# Side-chain replacements in a minibinder against a haloacid dehalogenase-like hydrolase

The target was a haloacid dehalogenase-like hydrolase from Pseudomonadota.

Target sequence: MPRLTSGAIVGIDFDNTIISYDHLILAAAIRQDLVSEDAVANKKTLRDAIRLLPNGEVHWQKIQAEVYGPEIAGAELIAGVSQFLTRCGVAGVKLYIVSHKTTVANYDTTNTNLRDAAMAWIESRDLFSKSGGSLVSEQVNFAMTLEEKVARIETLGCSYFIDDLTEVFDHPQFPSGVEKMLLDRSRPASAPTSGAFANWYDITDYLLGDD

Starting minibinder sequence: QYKKKYQVIVQKYGYFKDGVLVTQTIITIYPDDSDDDNDNGPPIVIIISNDPDAPGYPPPGRTMLSVEMFEIEVEVE

The two are predicted to dock like this:
């Protein structure tokens, strides 16, 4: 019997859990001669390399402003998310997106609202339609602080929360009744360990069972 | 209690002033727990130099002598 049944509630992080900026960051960094053309398309690796440069934090924050804001249309849907959404729709699961996201990026000269950009991207990828009603626009929640995000996870009544960051799960106010599910795409896709998953297909099998 | 992670970058620069080698070390500390770096505010910057007038940024033309990056964890109540 799958862990998720009709009426179950799952909360999901957005950045680096549903959406990947990796290739946009790489393209911007190459265009600005901040990394080599052979660099790996991985946000943390690119950020760390750029931050080591003279004036590196300013370079990094400008790239982040560009890719999270005006250029977000080119960001990729992480593999397996579409299948998860479809399976949740069939099972009658309720989904929330809970994202720690400000409205304005540092160094943004385009006046782009980051939350509006995120919503436009979600719509452009048909995520609401793919979810078969499990996720609707009113179920996307943005928080200004980590504390607000943690409080929202509790208020929404999530039974599970999926996130790529361990710091959200280690927060002292994280609700004890919510099962913590870490998406760590850097780990080998051998077997899942307790509470950590290498990809969305393993998350889907865990929550909804083999197809 | 839990631990909060910080990324630390240590950059050391050198230049000559009046024939004497001056060094400037800039230590920058970032929280490493957010996908949106804009929420973290400015990093903490510590400047160590044998020149009391050393600026917070190295001016153009200063040679970077070394750079090191590591992560630290601090216990939080």
């Amino acid at each position: 019997m799958p862990r998720l049944t009709s009426g179950a509630i799952v909360g999901i992080d957005f950045d680096n859990t549903i959406i990947s900026y990796d290739h946009l960051i790489l393209a911007a960094a190459i265009r600005q001669d901040l990394v080599s053309e052979d660099a790996v398309a991985n946000k943390k690796t690119l950020r760390d390399a750029i931050r080591l440069l003279p004036n590196g934090e300013v370079h990094w924050q400008k790239i982040q402003a560009e890719v999270y804001g005006p250029e977000i249309a080119g960001a990729e849907l992480i593999a397996g998310v579409s299948q998860f959404l479809t399976r949740c729709g069939v099972a009658g699961v309720k989904l929330y997106i809970v994202s720690h996201k400000t409205t304005v990026a540092n160094y943004d000269t385009t006046n782009t609202n980051l939350r509006d950009a995120a919503m436009a991207w979600i719509e452009s990828r048909d995520l609401f339609s793919k979810s078969g009603g499990s996720l609707v626009s009113e179920q996307v929640n943005f928080a200004m602080t980590l504390e607000e995000k943690v409080a929202r996870i509790e208020t929404l009544g999530c039974s599970y929360f999926i996130d790529d960051l361990t710091e959200v799960f280690d927060h002292p106010q994280f609700p004890s009744g919510v099962e913590k599910m870490l998406l760590d795409r850097s780990r080998p896709a051998s077997a899942p360990t307790s509470g950590a998953f290498a990809n969305w297909y393993d998350i889907t099998d865990y929550l909804l069972g083999d197809d | 209690q839990y631990k909060k992670k910080y990324q630390v970058i240590v950059q050391k620069y050198g230049y000559f002033k009046d024939g004497v080698l001056v060094t400037q070390t800039i230590i920058t500390i970032y929280p490493d727990d957010s996908d949106d770096d804009n929420d973290n505010g400015p990093p903490i910057v510590i400047i160590i130099s044998n020149d009391p007038d050393a600026p917070g940024y190295p001016p153009p033309g200063r040679t970077m002598l070394s750079v090191e990056m590591f992560e630290i964890e601090v216990e939080v109540e």

All structures and binding effects described here were predicted by computation, not measured in a laboratory.

## K5R + D33H + D39N

Binder K5, on the first strand, grazed target E167. D33, in the helix, lay against that same glutamate despite their shared charge, and loop residue D39 rested on target T102.

The replacements were predicted to be tolerated, and the starting design remained the running best. R5 brushed target T166, H33 had no steady partner, and N39 kept T102 while hydrogen-bonding to the backbone of target H100. Binder D32 now approached E167, so one repulsion may simply have replaced another.

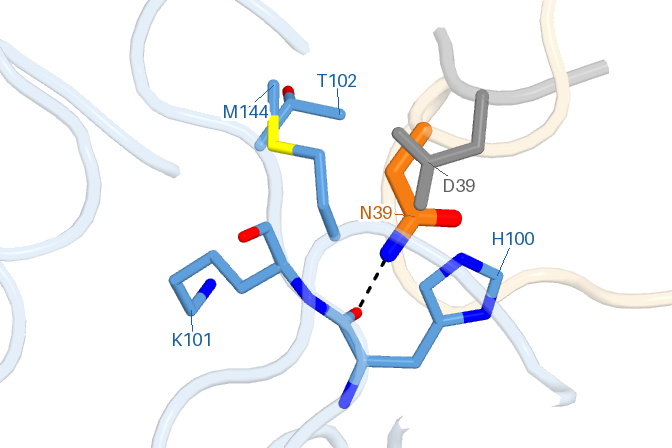
D39N is shown near target H100, K101 and T102, with the old side chain gray, the new one orange and target residues blue. In every panel, a dashed line is a polar contact in that particular model; the text goes by what most predictions agree on, which may be fewer bonds.

## Y2R + P55D + S66E

Binder Y2 lay against target P172, while P55, in a loop, and S66, on the fourth strand, made no lasting target contact.

Predicted stability was essentially unchanged, and nothing was carried forward. R2 still leaned on P172, suggesting that arginine's long carbon chain could stand in for the ring. Neither new acid engaged the target.

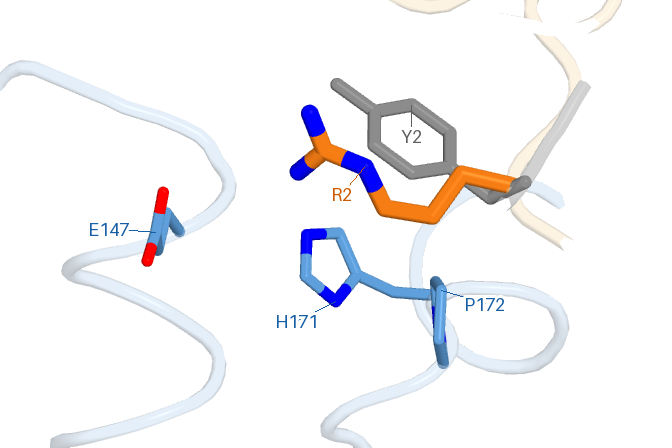
Y2R is shown near target E147, H171 and P172, with the old binder superimposed on the new pose.

## K5L

This variant exchanged binder K5, with its faint contact to target E167, for an uncharged leucine.

The replacement was predicted to be neutral and was not kept. L5 found no steady partner, and binder D33 also left E167. The lysine probably contributed little.

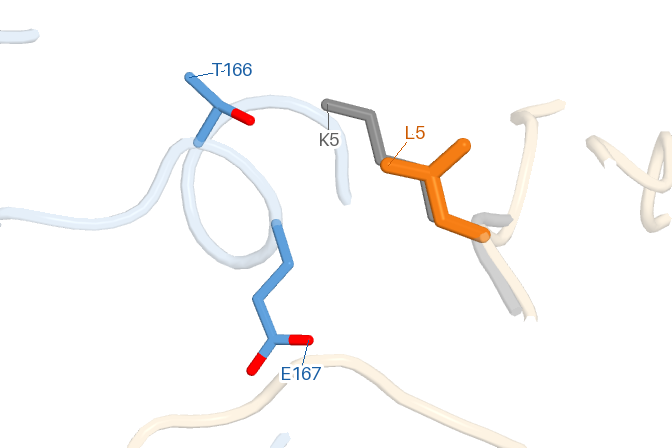
K5L is shown beside target T166 and E167.

## Q7H + D33I + S34Q

On the binder's first strand, Q7 hydrogen-bonded to target D48 and R51. In the helix, D33 pressed against target E167 and S34 skimmed target R47.

This combination was predicted to destabilize the complex and was dropped. The variant could not be placed reliably, so its contacts were unknown. Glutamine can donate a hydrogen bond to an acid while accepting one from arginine, and histidine may have fitted that role poorly, but either helix replacement could also have been responsible.

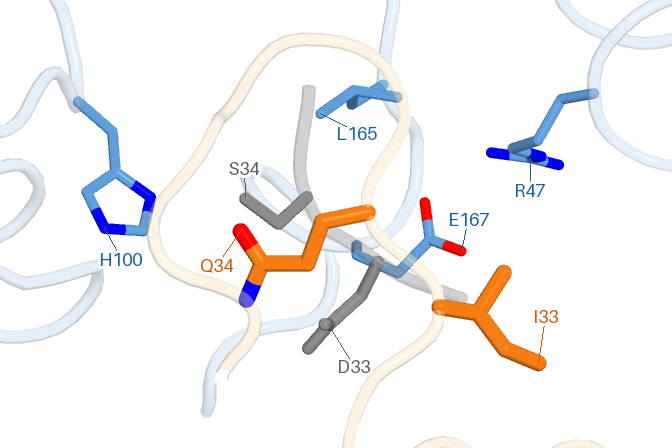
D33I and S34Q are shown with target R47, H100, L165 and E167.

## D33S + D37G + N40F

Binder D33 still faced the like charge of target E167. In the following loop, D37 lightly touched target Q64, and N40 had no regular partner.

Together these replacements were predicted to stabilize the complex, and the variant became the running best. F40 settled against target Q64, Y68, A105 and L114, while S33 only grazed E167 and G37 brushed target H100. Covering nonpolar surface with an aromatic ring was a plausible source of the gain. Removing acids may also have helped, although binder D36 now sat near target D15, and the individual contributions could not be separated.

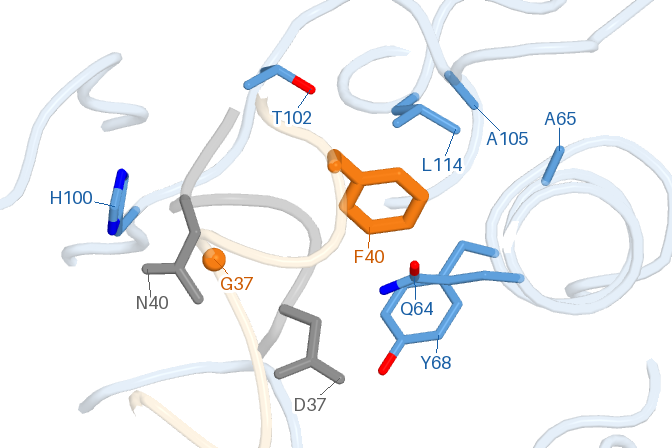
N40F and D37G are shown with target Q64, Y68, H100, A105 and L114, with the old binder superimposed on the new pose.

## F40R

Here arginine replaced binder F40, whose ring lay among target Q64, Y68, A105 and L114.

The replacement was predicted to be damaging, so F40 stayed. No dependable binding arrangement emerged. Because nothing else had changed, this was direct evidence that position 40 mattered, probably because a flexible, charged side chain suited the largely nonpolar patch less well than a flat hydrocarbon ring.

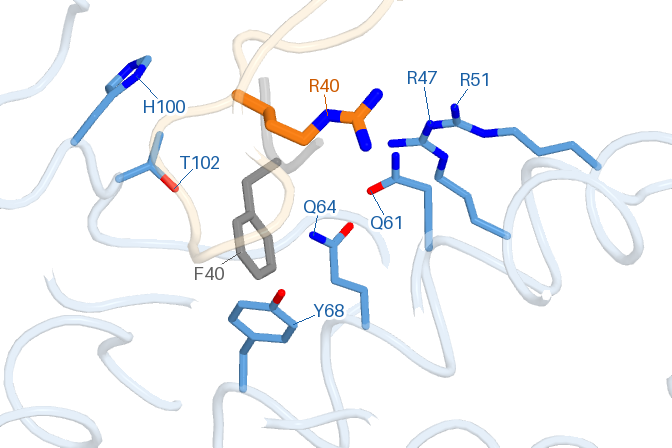
F40R is shown near target Q61, Q64, Y68 and H100, with the variant superimposed on the earlier design's pose.

## Y13T + S34E + P58Y

All the original contacts were light: binder Y13 with target P54 and N55, S34 with target K43 and R47, and P58 with target N55.

The variant was predicted to be tolerated without advantage, and the running best stood. T13 lost touch with the target, but Y58 lay against P54 and N55 and hydrogen-bonded to N55 through its backbone. E34 rested on target K44, and binder D36 formed a salt bridge with K43. One tyrosine may have substituted for the other, though it was unclear why the added contacts brought no gain.

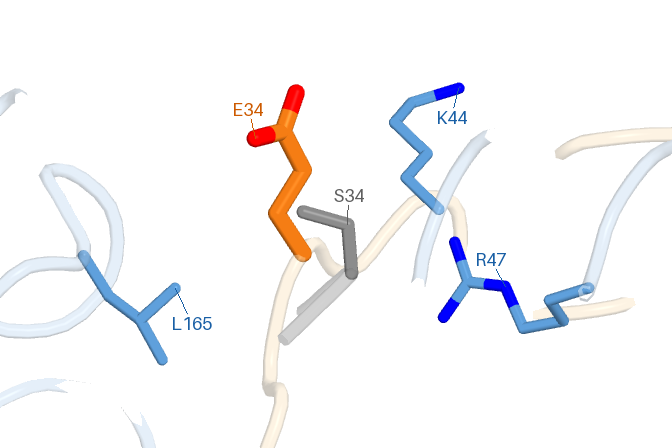
S34E is shown with target K44, R47 and L165.

## F40S + P58L + V67I

Binder F40 covered the target patch around Y68 and L114, P58 grazed target N55, and V67, on the fourth strand, sat against target L52.

A large destabilization was predicted, and the variant was discarded. Its position on the target was uncertain. Serine is too small and polar to replace a phenyl ring, making F40S the likeliest cause given the F40R result, although the other replacements may have contributed.

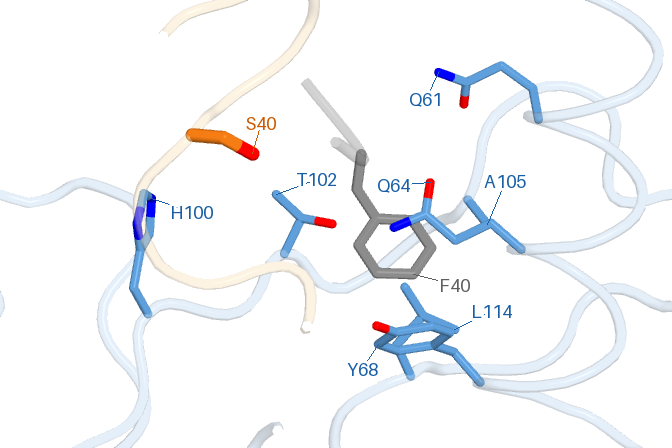
F40S is shown with target Q64, Y68, A105 and L114, with the variant superimposed on the earlier design's pose.

## D39A + F40H + V67E

In the running best, binder D39 formed salt bridges with target K43, R47 and R51 and hydrogen bonds with target Q61 and Q64. F40 occupied the patch at target Y68, and V67 touched target L52.

These replacements were predicted to be severely damaging and were not retained. Without a trustworthy model of the complex, blame could not be assigned. Each was chemically suspect: alanine removed a paired charge, histidine made the ring smaller and more polar, and glutamate introduced charge where valine had met a leucine.

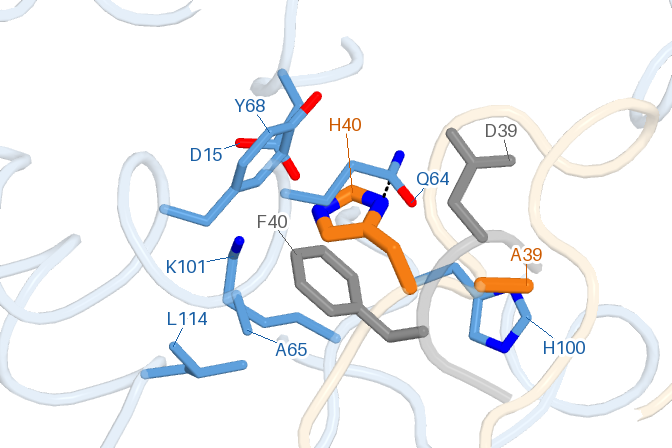
F40H and D39A are shown near target Q64, Y68, H100 and L114.

## Y2R + D36N + D39G

Binder Y2 rested on target D170 and P172, and D36 lay near the like charges of target D13 and D15. D39 paired with target K43, R47 and R51.

The prediction was a less stable complex, leaving the running best in place. R2 kept only P172, N36 hydrogen-bonded to R51, and G39 merely brushed target T102. Losing the salt bridges and loosening the loop with glycine may have outweighed any relief of repulsion. Asparagine had been tolerated at position 39, but in an earlier design whose D39 lacked those bridges.

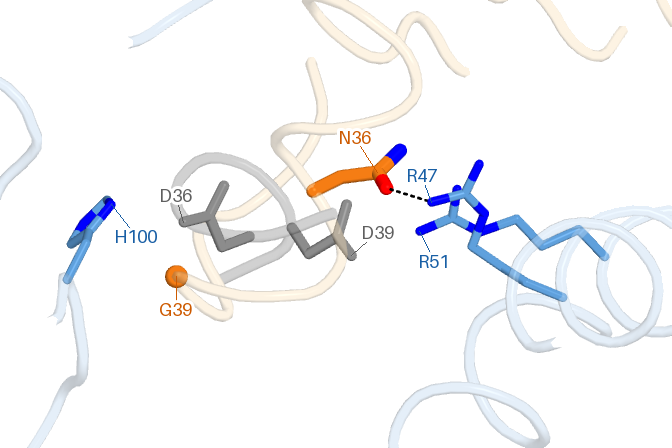
D36N and D39G are shown with target R47, R51 and H100, with the old binder superimposed on the new pose.

## D32E

This replacement lengthened binder D32, a helix residue in slight contact with target E167.

It was predicted to make no real difference and was set aside. E32 touched E167 just as lightly, consistent with unchanged charge at a marginal contact.

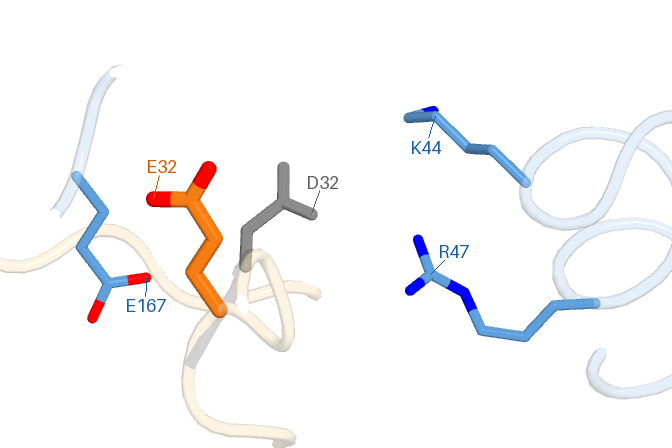
D32E is shown with target K44, R47 and E167.

## D35E

Binder D35, also in the helix, lay against target N16 and near the like charge of target D164, with its backbone hydrogen-bonded to target K43.

The longer acid was predicted to be tolerated, but the running best kept D35. E35 left N16 and D164 for target K44 and preserved the bond to K43. A backbone bond depends little on side-chain length, which may explain the tolerance.

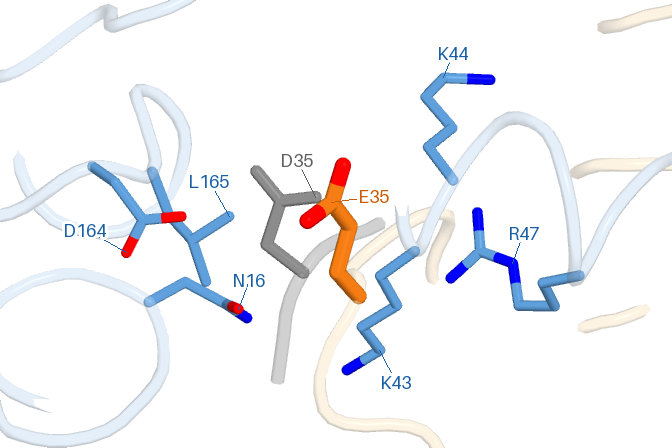
D35E is shown with target N16, K43, K44 and D164.

## Q7N + Q11D + G37A

On the binder's first strand, Q7 hydrogen-bonded to target D48, and Q11 to the backbone of target L53. Loop residue G37 skimmed target H100.

This set was predicted to be damaging and was abandoned. The binder had no well-defined placement, so explanations were tentative. Asparagine might have fallen short of D48, a charged aspartate cannot donate a hydrogen bond to a backbone carbonyl, and alanine might have restricted the loop.

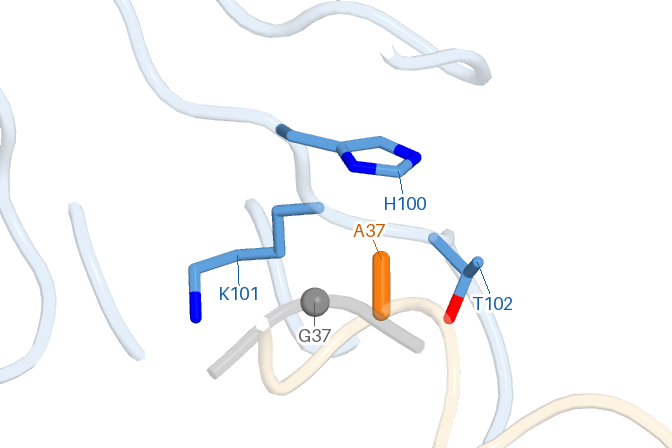
G37A is shown beside target H100, K101 and T102.

## Q11H

Histidine replaced binder Q11, which hydrogen-bonded to the backbone of target L53.

The replacement was predicted to be advantageous and gave a new running best. H11 bonded to the backbones of both target R51 and L53, perhaps because its rigid ring held its nitrogens in suitable positions. Farther away, binder D36 moved off target D13 and D15 and hydrogen-bonded to N16, while F40 gained a backbone-to-backbone bond with target N106. Binder Y30 lost target E57. The gain belonged to Q11H, though some may have come through these distant adjustments.

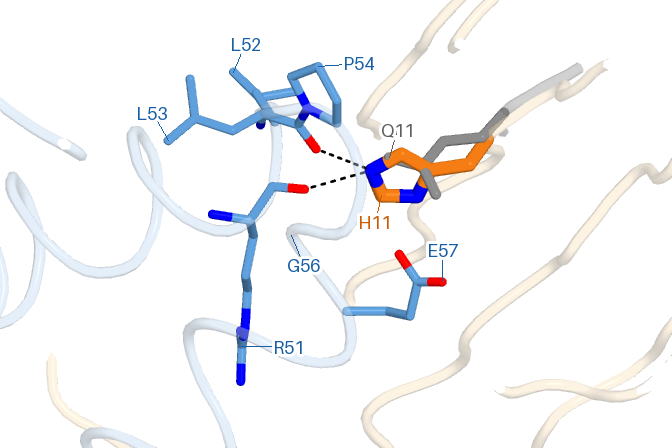
Q11H is shown with target R51, L52, L53 and P54.

## I9V + D32E + G56D

Binder I9, on the first strand, rested on target R51. D32 grazed target E167, and the binder's loop residue G56 had no steady partner.

The variant was predicted to stabilize the complex further and became the running best. V9 kept R51, E32 pressed against E167 despite their like charges, and D56 made no lasting contact. These contacts did not explain the gain, and D32E alone had been neutral earlier. A small repositioning may have helped: binder Y13 now lay against target P54, Y30 regained target E57, and the S34 backbone bonded to target Q64.

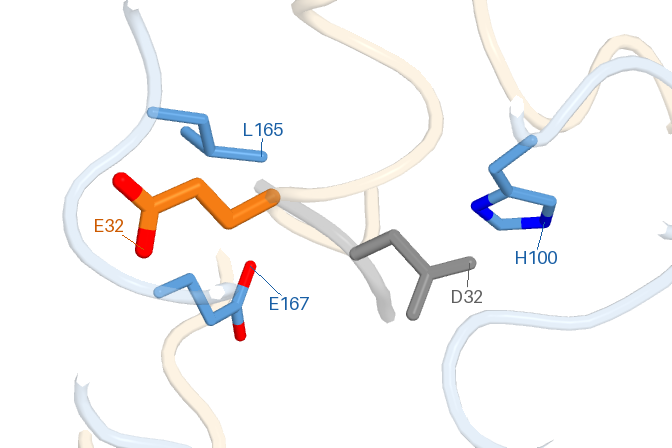
D32E is shown with target H100, L165 and E167.

## The final design

That variant was the best overall, carrying I9V + Q11H + D32E + D33S + D37G + N40F + G56D. Its complex was modelled confidently and predicted to be far more stable than the starting one.

Final minibinder sequence: QYKKKYQVVVHKYGYFKDGVLVTQTIITIYPESSDDGNDFGPPIVIIISNDPDAPDYPPPGRTMLSVEMFEIEVEVE

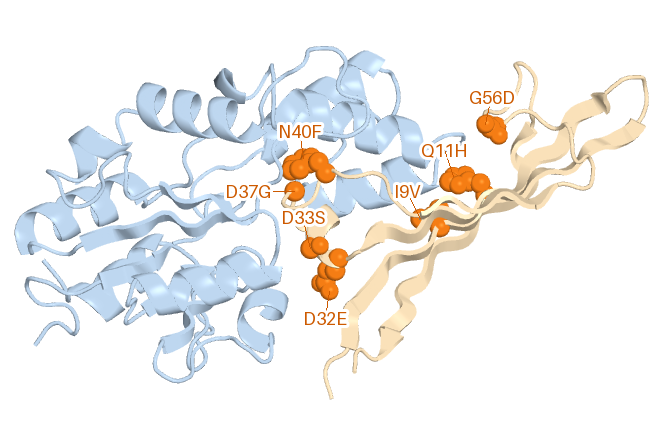
The whole final complex is shown with the target pale blue, the binder pale orange and side chains that differ from the start as orange spheres.

## What the predictions favored against this target

The clearest preference was for a hydrophobic aromatic ring at binder position 40, against target Q64, Y68, A105 and L114. Every variant that replaced this phenylalanine with a charged or polar residue fared worse, although only arginine was tested alone.

Along target D48 to L53, the predictions favored histidine at binder position 11 for bonding to the backbone. They also supported keeping Q7 for D48 and R51, with the caveat that it was only replaced in combinations. Binder V9 and Y30 covered R51, while V67 and M69 gave L52 nonpolar partners.

Acids in the binder's helix and following loop suited target K43, R47 and R51, though the pairings shifted between models: D35 and D36 made the final salt bridges, while D39 rested on target T102. Like charges persisted at binder E32 and D36, so removing every repulsion was not necessary for a predicted gain.

Binder positions 2, 5, 55 and 66 appeared permissive. The replacements to avoid were those that removed the F40 ring and, less certainly, those that shortened the hydrogen-bonding residues at 7 and 11 or reduced D39 to alanine or glycine.